Antibody Fv variants against WAP four-disulfide core domain protein 5

The target was WAP four-disulfide core domain protein 5 from Pan troglodytes.

Target sequence: RKKGEKSGGCPPDDGPCLLSVPDQCVEDSQCPLTRKCCYRACFRQCVPRVSVKLGSCPEDQLRCLSPMNHLCHKDSDCSGKKRCCHSACGRDCRDPARG

Starting Fv, numbered sequentially along each chain: VH: EVQLVESGGGLVQPGGSLRLSCAASGFTFQGYDMNWVRQAPGKGLEWVGEIFQGDSDSTTHYAESVKGRFTISRDDSKNSLYLQMNSLKTEDTAVYYCARVDQEYSGGTYTIGGMDPWGQGTTVTVSS VL: DIVMTQTPLSLSVTPGQPASISCKSSQSLLHVDGTNFLNWVLQKPGQSPQRLIYEVSNRASGVPDRFSGSGSGTDFTLKISRVEAEDVGVYYCMQDFKTITFGQGTKLEIK

Predicted structure:
Amino acid sequence: RKKGEKSGGCPPDDGPCLLSVPDQCVEDSQCPLTRKCCYRACFRQCVPRVSVKLGSCPEDQLRCLSPMNHLCHKDSDCSGKKRCCHSACGRDCRDPARG
Amino acid sequence: EVQLVESGGGLVQPGGSLRLSCAASGFTFQGYDMNWVRQAPGKGLEWVGEIFQGDSDSTTHYAESVKGRFTISRDDSKNSLYLQMNSLKTEDTAVYYCARVDQEYSGGTYTIGGMDPWGQGTTVTVSS
Amino acid sequence: DIVMTQTPLSLSVTPGQPASISCKSSQSLLHVDGTNFLNWVLQKPGQSPQRLIYEVSNRASGVPDRFSGSGSGTDFTLKISRVEAEDVGVYYCMQDFKTITFGQGTKLEIK
Repeated sequence: RKKGEKSGGCPPDDGPCLLSVPDQCVEDSQCPLTRKCCYRACFRQCVPRVSVKLGSCPEDQLRCLSPMNHLCHKDSDCSGKKRCCHSACGRDCRDPARG
Repeated sequence: EVQLVESGGGLVQPGGSLRLSCAASGFTFQGYDMNWVRQAPGKGLEWVGEIFQGDSDSTTHYAESVKGRFTISRDDSKNSLYLQMNSLKTEDTAVYYCARVDQEYSGGTYTIGGMDPWGQGTTVTVSS
Repeated sequence: DIVMTQTPLSLSVTPGQPASISCKSSQSLLHVDGTNFLNWVLQKPGQSPQRLIYEVSNRASGVPDRFSGSGSGTDFTLKISRVEAEDVGVYYCMQDFKTITFGQGTKLEIK
């Protein structure tokens, strides 16, 4: 993790792109205590951190042929050691891959 | 049921050391930031420090009064939070509470709702 | 550090009457996204602290609607519309904008 980077992760970017909004931060230390500097809606902004579980998400190279359907938004929505991972048609709780 | 239980308090001489523990149950401990807060006899609440979620690489923050003397750590495999207190002073005498940062994501909105729950506290007395 | 100042420090109220507690911060708690990082905590006699209100005005689960919070920036208020015997205790405001600091506390008693 880079110097000055807060632990935890950025929440998912499910909203529309807000064109022409300038970045509001460059690094996590410029954000309030519980927030990280995350790229969302096409600009960097201070948003609440989400929990990140151990292990990597499995690779997903499939194209979505159905409407997007997100079954989770963050790792803490998933039971046990499962992580909220991107899949072809949205996010889903999956077993972490070995590194 | 979500619970936090502190332990490890006791009597210690100035300059001494003590390690407090906070056992968590009823929630996914590894996903939450945690705080230590203390209360001197007859006084108000004083934040001691916070440890963010994350394994051994967790971000920590400390009140200026304890920086360099206290160290917060966590062991997610044991659902436990720790406070290592070194170079203790009489003004460190207090009841020490652990508390969970309540974090919510609902309807596309993410909020952080202060501290909930709080433990019952463990008493540290620093006296000759 | 952001200093939190509460007034009054002690409050004695006849049951059924309103109560109001002021909290002022030495720096603005308002973030550019409109969020104010101000919370209220209650410690009843002989008990651990408990969450009362978060983000200025959101009541924690189980908190009666006679409790309300308001304010922005540096000035915040906790109001109890009709004080009841179970409301006795010490009320703290708390900021979590930069680190965490508490006000001195306001002790609420029944006349």

All structures and binding effects described here, however plausible, were computed rather than measured.

Mutant 1. Heavy-chain F52N/Q53T with light-chain D96L gave weaker predicted binding than the starting design. Heavy-chain Phe52 had rested against target Lys6 and Arg49, heavy-chain Gln53 had hydrogen-bonded to target Ser7 and Val52, and light-chain Asp96 had only grazed target Leu33. The mutant could not be placed reliably on the target, and no single mutation could be blamed.

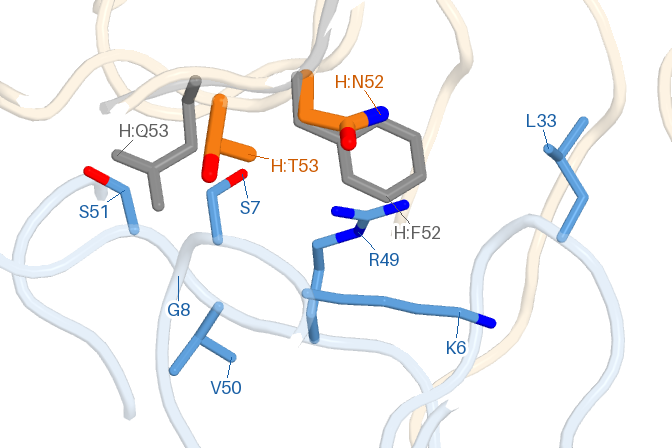
Heavy-chain F52N/Q53T near target Lys6, Ser7, Arg49 and Ser51, with old side chains in gray, new ones in orange and target residues in blue. Each close-up shows one of several predicted models, with close polar atoms joined by dashes; the discussion ignores those that don't recur across predictions.

Mutant 2. Heavy-chain F52R made the Fv far less likely to bind, by the model. No dependable structure of the complex emerged. Since the original phenylalanine lay against target Lys6 and Arg49, repulsion between positive charges was a reasonable inference.

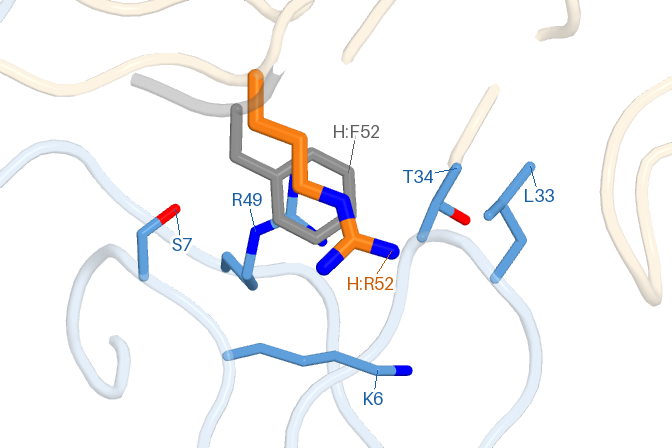
Heavy-chain F52R beside target Lys6, Leu33 and Arg49.

Mutant 3. Heavy-chain F52Y/Y110M/I112V left predicted binding about the same, and the starting design was retained. The new tyrosine kept the contacts with target Lys6 and Arg49 and added a hydrogen bond to the backbone of Leu33. Heavy-chain Met110 gave up packing with target Arg49, and the shorter heavy-chain Val112 no longer reached target Thr34. The gain and losses may have cancelled.

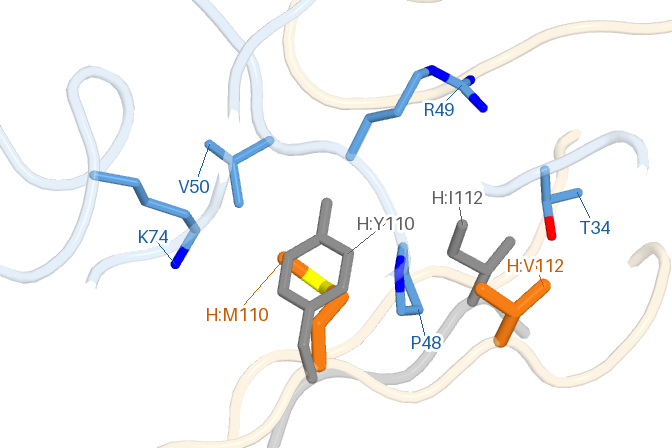
Heavy-chain Y110M/I112V with target Thr34, Pro48, Arg49, Val50 and Lys74.

Mutant 4. With heavy-chain F52Q, the modelled interface neither improved nor deteriorated appreciably, and the mutation was not kept. Glutamine stayed against target Arg49 and traded packing with Lys6 for hydrogen bonds to Ser7, while heavy-chain Asp57 lost its hold on target Arg1. An aromatic ring therefore seemed dispensable here.

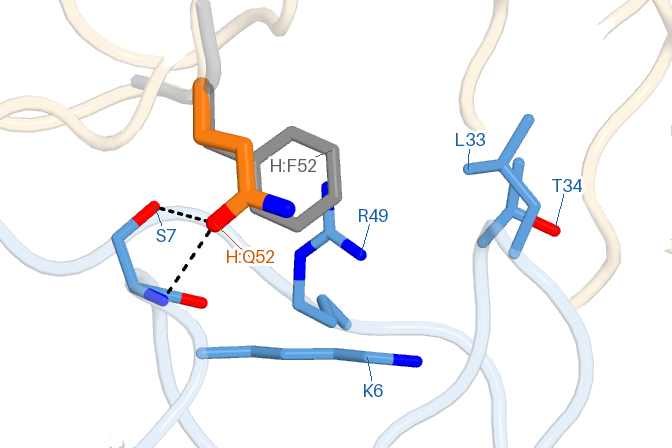
Heavy-chain F52Q among target Lys6, Ser7 and Arg49.

Mutant 5. Heavy-chain F52G with light-chain H31F/F97Y was predicted to stabilize the complex and became the best design so far. Glycine made almost no contact, but heavy-chain Glu50 gained a salt bridge to target Arg49, perhaps because removing the ring made room. Light-chain Phe31 covered target Pro32 and Cys46, as histidine had, and also reached Gln24. Light-chain Tyr97 preserved the packing with target Pro32 and the backbone hydrogen bond to Leu33. None of these mutations was tested alone, so the credit belonged to the set.

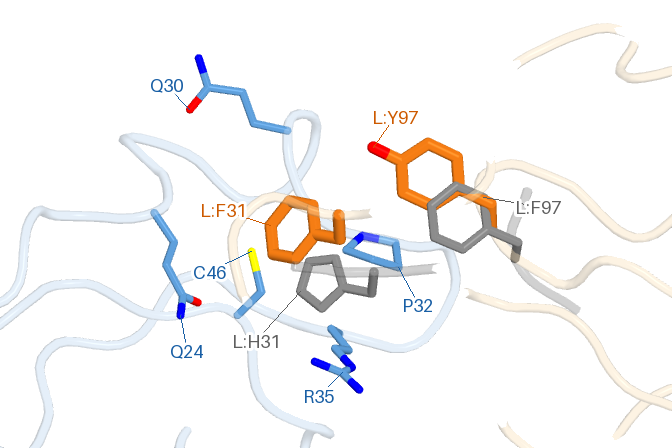
Light-chain H31F/F97Y near target Gln24, Pro32 and Cys46.

Mutant 6. Predicted binding was slightly weaker with heavy-chain Y110V than with mutant 5. Tyrosine had spanned target Val47 and Pro48, whereas valine reached only Pro48, and heavy-chain Tyr105 lost contact with target His73. Less nonpolar surface was probably buried, although new hydrogen bonds elsewhere may have softened the cost.

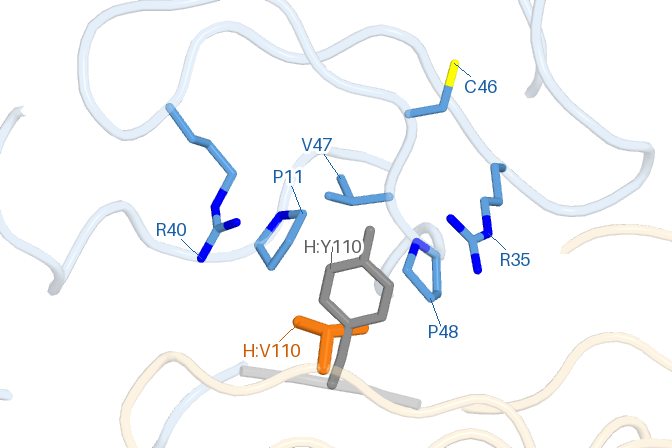
Heavy-chain Y110V beside target Val47 and Pro48.

Mutant 7. The modelled interface deteriorated with heavy-chain Q53H. Glutamine had hydrogen-bonded to the backbone of target Arg49 and Ser51. Histidine lay against both residues without those bonds, and the salt bridge from heavy-chain Glu50 to target Arg49 also disappeared. A flexible amide appeared to suit this stretch of backbone better than a rigid ring.

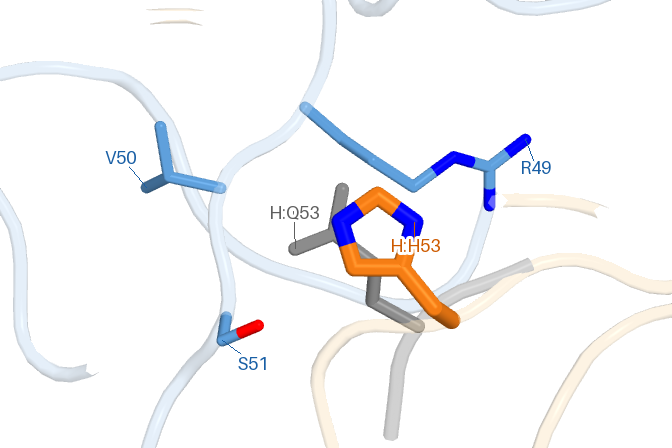
Heavy-chain Q53H alongside target Arg49, Val50 and Ser51.

Mutant 8. Heavy-chain G31D strengthened predicted binding and was carried forward on top of mutant 5. Glycine had only brushed target Ser51 and Ser76, while aspartate hydrogen-bonded to both and formed a salt bridge with Lys74. Hydroxyls beside a positive charge make a natural site for a carboxylate, which likely explained the gain. Heavy-chain Gln103 also picked up contacts with target Thr34 and Pro48.

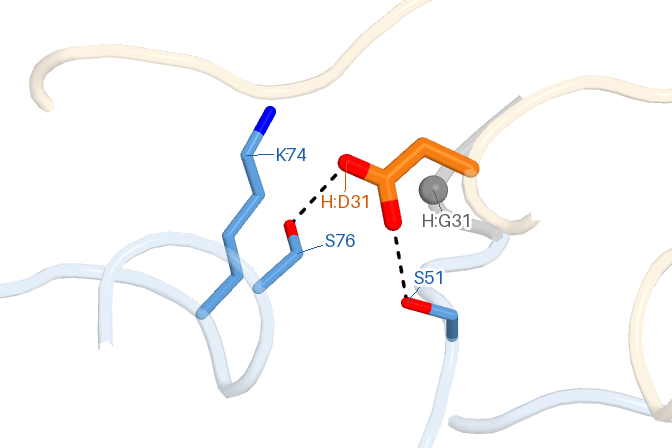
Heavy-chain G31D with target Ser51, Lys74 and Ser76.

Mutant 9. Heavy-chain E50N/Q53W/Y105Q was predicted to destabilize the complex greatly relative to mutant 8. Asparagine lost the salt bridge to target Arg49, and tryptophan packed broadly but gave up the hydrogen bonds to the backbone of Arg49 and Ser51. Heavy-chain Tyr105 had lain against target Pro11, Pro12, Val50 and His73, yet its replacement found no lasting partner. The Fv also shifted on the target, and the individual costs could not be separated.

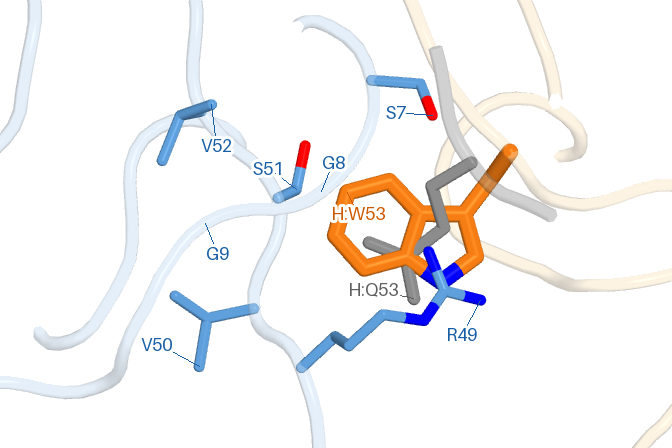
Heavy-chain Q53W near target Ser7, Gly8, Arg49, Val50 and Ser51.

Mutant 10. Heavy-chain T59Q/Y105R with light-chain Y97L was much less likely to bind, by the model. Heavy-chain Thr59 had been closely hydrogen-bonded to target Ser7, whereas glutamine bonded to Arg1 and Glu5. Heavy-chain Arg105 made no persistent contact, while light-chain Leu97 kept those of the tyrosine it replaced. The Fv moved and lost salt bridges to target Arg49 and Lys74. The contacts pointed to the heavy-chain mutations, though neither was isolated.

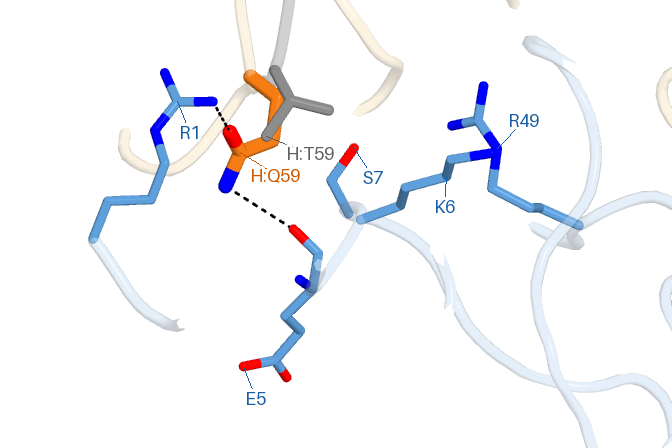
Heavy-chain T59Q beside target Arg1, Glu5, Lys6 and Ser7.

Mutant 11. Heavy-chain Q30S with light-chain V32L/K98N left predicted binding essentially unchanged, so mutant 8 remained the best design so far. Heavy-chain residue 30 scarcely met the target in either form, and light-chain Leu32 sat against target Gln24 as valine had. Light-chain Asn98 lost the lysine's hydrogen bond to the backbone of target Gln30, which suggested that this bond mattered little or was compensated.

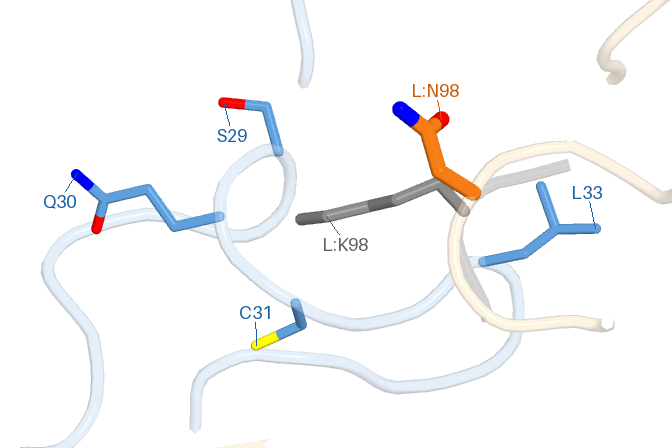
Light-chain K98N near target Ser29, Gln30 and Cys31.

Mutant 12. Heavy-chain D31T made predicted binding far weaker. Threonine still touched target Ser51 and Ser76, but the hydrogen bonds to them and the salt bridge to Lys74 were gone. Together with mutant 8, this implied that the site rewarded the carboxylate's charge and hydrogen bonding, and that filling the space was not enough.

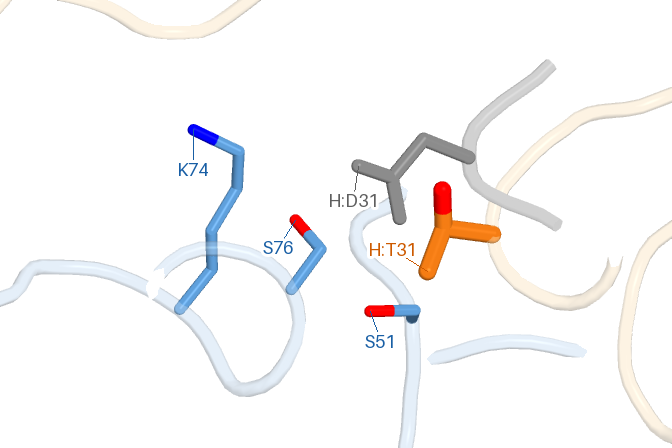
Heavy-chain D31T with target Ser51, Lys74 and Ser76.

Mutant 13. Light-chain D33W was predicted to destabilize the complex severely. Aspartate had formed a salt bridge with target Arg35, which a bulky, neutral indole cannot make. Lost charge pairing or crowding could have been responsible, but the mutant's placement was too uncertain to tell.

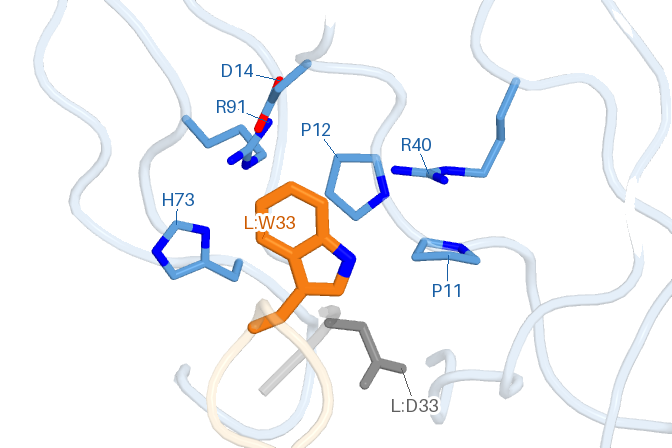
Light-chain D33W, with the old binder overlaid on the new pose, near target Pro11, Pro12, Arg40 and His73.

Mutant 14. The modelled interface deteriorated sharply with light-chain V32L/F37Y/D96A. The local contacts did not explain this: leucine still met target Gln24, tyrosine kept the packing with target Pro32 and Arg35 and added a hydrogen bond to the latter, and alanine, like aspartate, hardly reached the target. Farther away, heavy-chain Thr59 lost a hydrogen bond to target Ser7, so an indirect effect was possible.

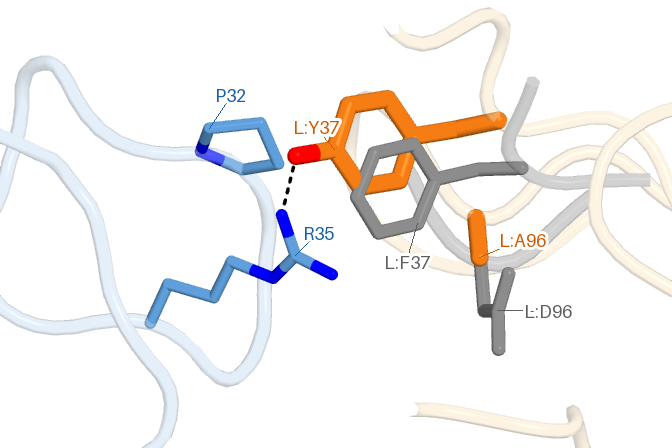
Light-chain F37Y/D96A beside target Pro32 and Arg35.

Mutant 15. Heavy-chain Y110F was more likely to bind than mutant 8, by the model, and became the best design so far. Phenylalanine kept the contacts with target Val47 and Pro48 and extended them to Pro11 and Arg40. Without its hydroxyl, the ring may have settled more fully into this largely nonpolar patch. Light-chain Glu55 also gained a salt bridge to target Arg35.

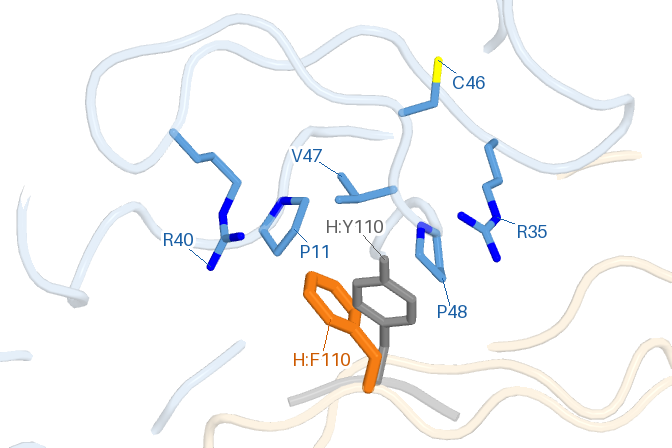
Heavy-chain Y110F among target Pro11, Arg40, Val47 and Pro48.

Mutant 16. Heavy-chain E50W weakened predicted binding and was not kept. Glutamate had touched target Leu33 and Thr34 and formed a salt bridge with Arg49, whereas tryptophan only packed against Leu33 and Arg49. A larger contact surface apparently could not replace the charge pair.

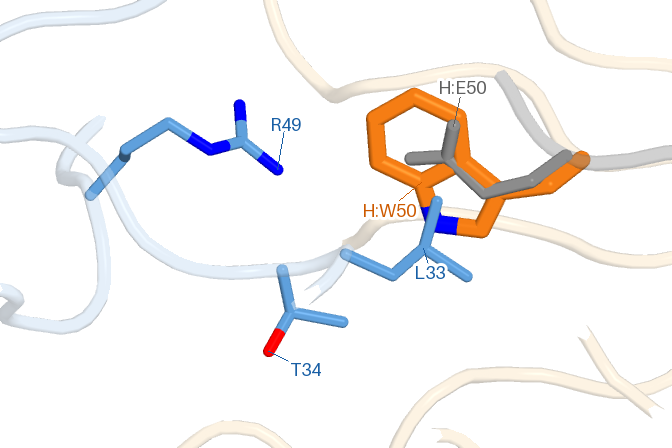
Heavy-chain E50W near target Leu33, Thr34 and Arg49.

The best design overall was mutant 15, which carried heavy-chain G31D/F52G/Y110F and light-chain H31F/F97Y. Its predicted binding was far stronger than that of the starting design, and its interface was modelled with moderate confidence.

Final sequence: VH: EVQLVESGGGLVQPGGSLRLSCAASGFTFQDYDMNWVRQAPGKGLEWVGEIGQGDSDSTTHYAESVKGRFTISRDDSKNSLYLQMNSLKTEDTAVYYCARVDQEYSGGTFTIGGMDPWGQGTTVTVSS VL: DIVMTQTPLSLSVTPGQPASISCKSSQSLLFVDGTNFLNWVLQKPGQSPQRLIYEVSNRASGVPDRFSGSGSGTDFTLKISRVEAEDVGVYYCMQDYKTITFGQGTKLEIK

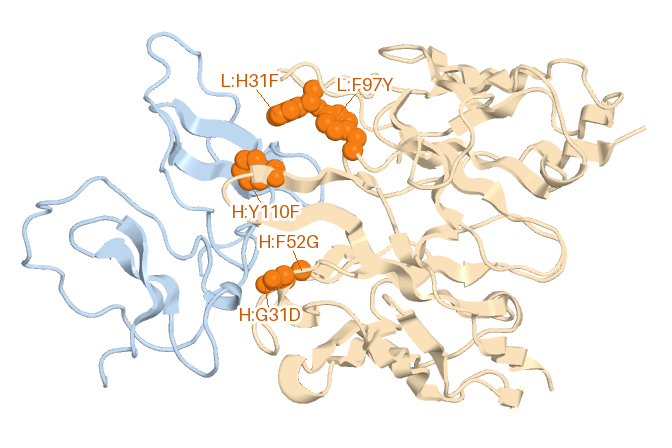
The whole final complex, with the target in pale blue, the binder in pale orange and side chains that differ from the start as orange spheres.

The predictions favored acidic side chains facing the target's basic residues. Heavy-chain Asp31 and Glu104 paired with target Lys74, heavy-chain Asp33 and Glu50 with target Arg49, and light-chain Asp33 and Glu55 with target Arg35. Single mutations supported this most directly at heavy-chain positions 31 and 50 and light-chain position 33. The predictions also favored precise hydrogen bonding, from heavy-chain Gln53 to the backbone of target Arg49 and Ser51 and, less certainly, from heavy-chain Thr59 to target Ser7.

Aromatic rings suited the target's proline-containing patches. Phenylalanine did best at heavy-chain position 110, against target Pro11, Val47 and Pro48. Heavy-chain Tyr105 covered target Pro11 and Pro12, and light-chain Phe31, Phe37 and Tyr97 surrounded target Pro32, although these positions were only varied in combination. Heavy-chain position 52 needed no ring and held glycine in the best design.

The predictions argued against putting a positive charge beside target Lys6 and Arg49, removing salt-bridging carboxylates, or trading the amide of heavy-chain Gln53 for a ring.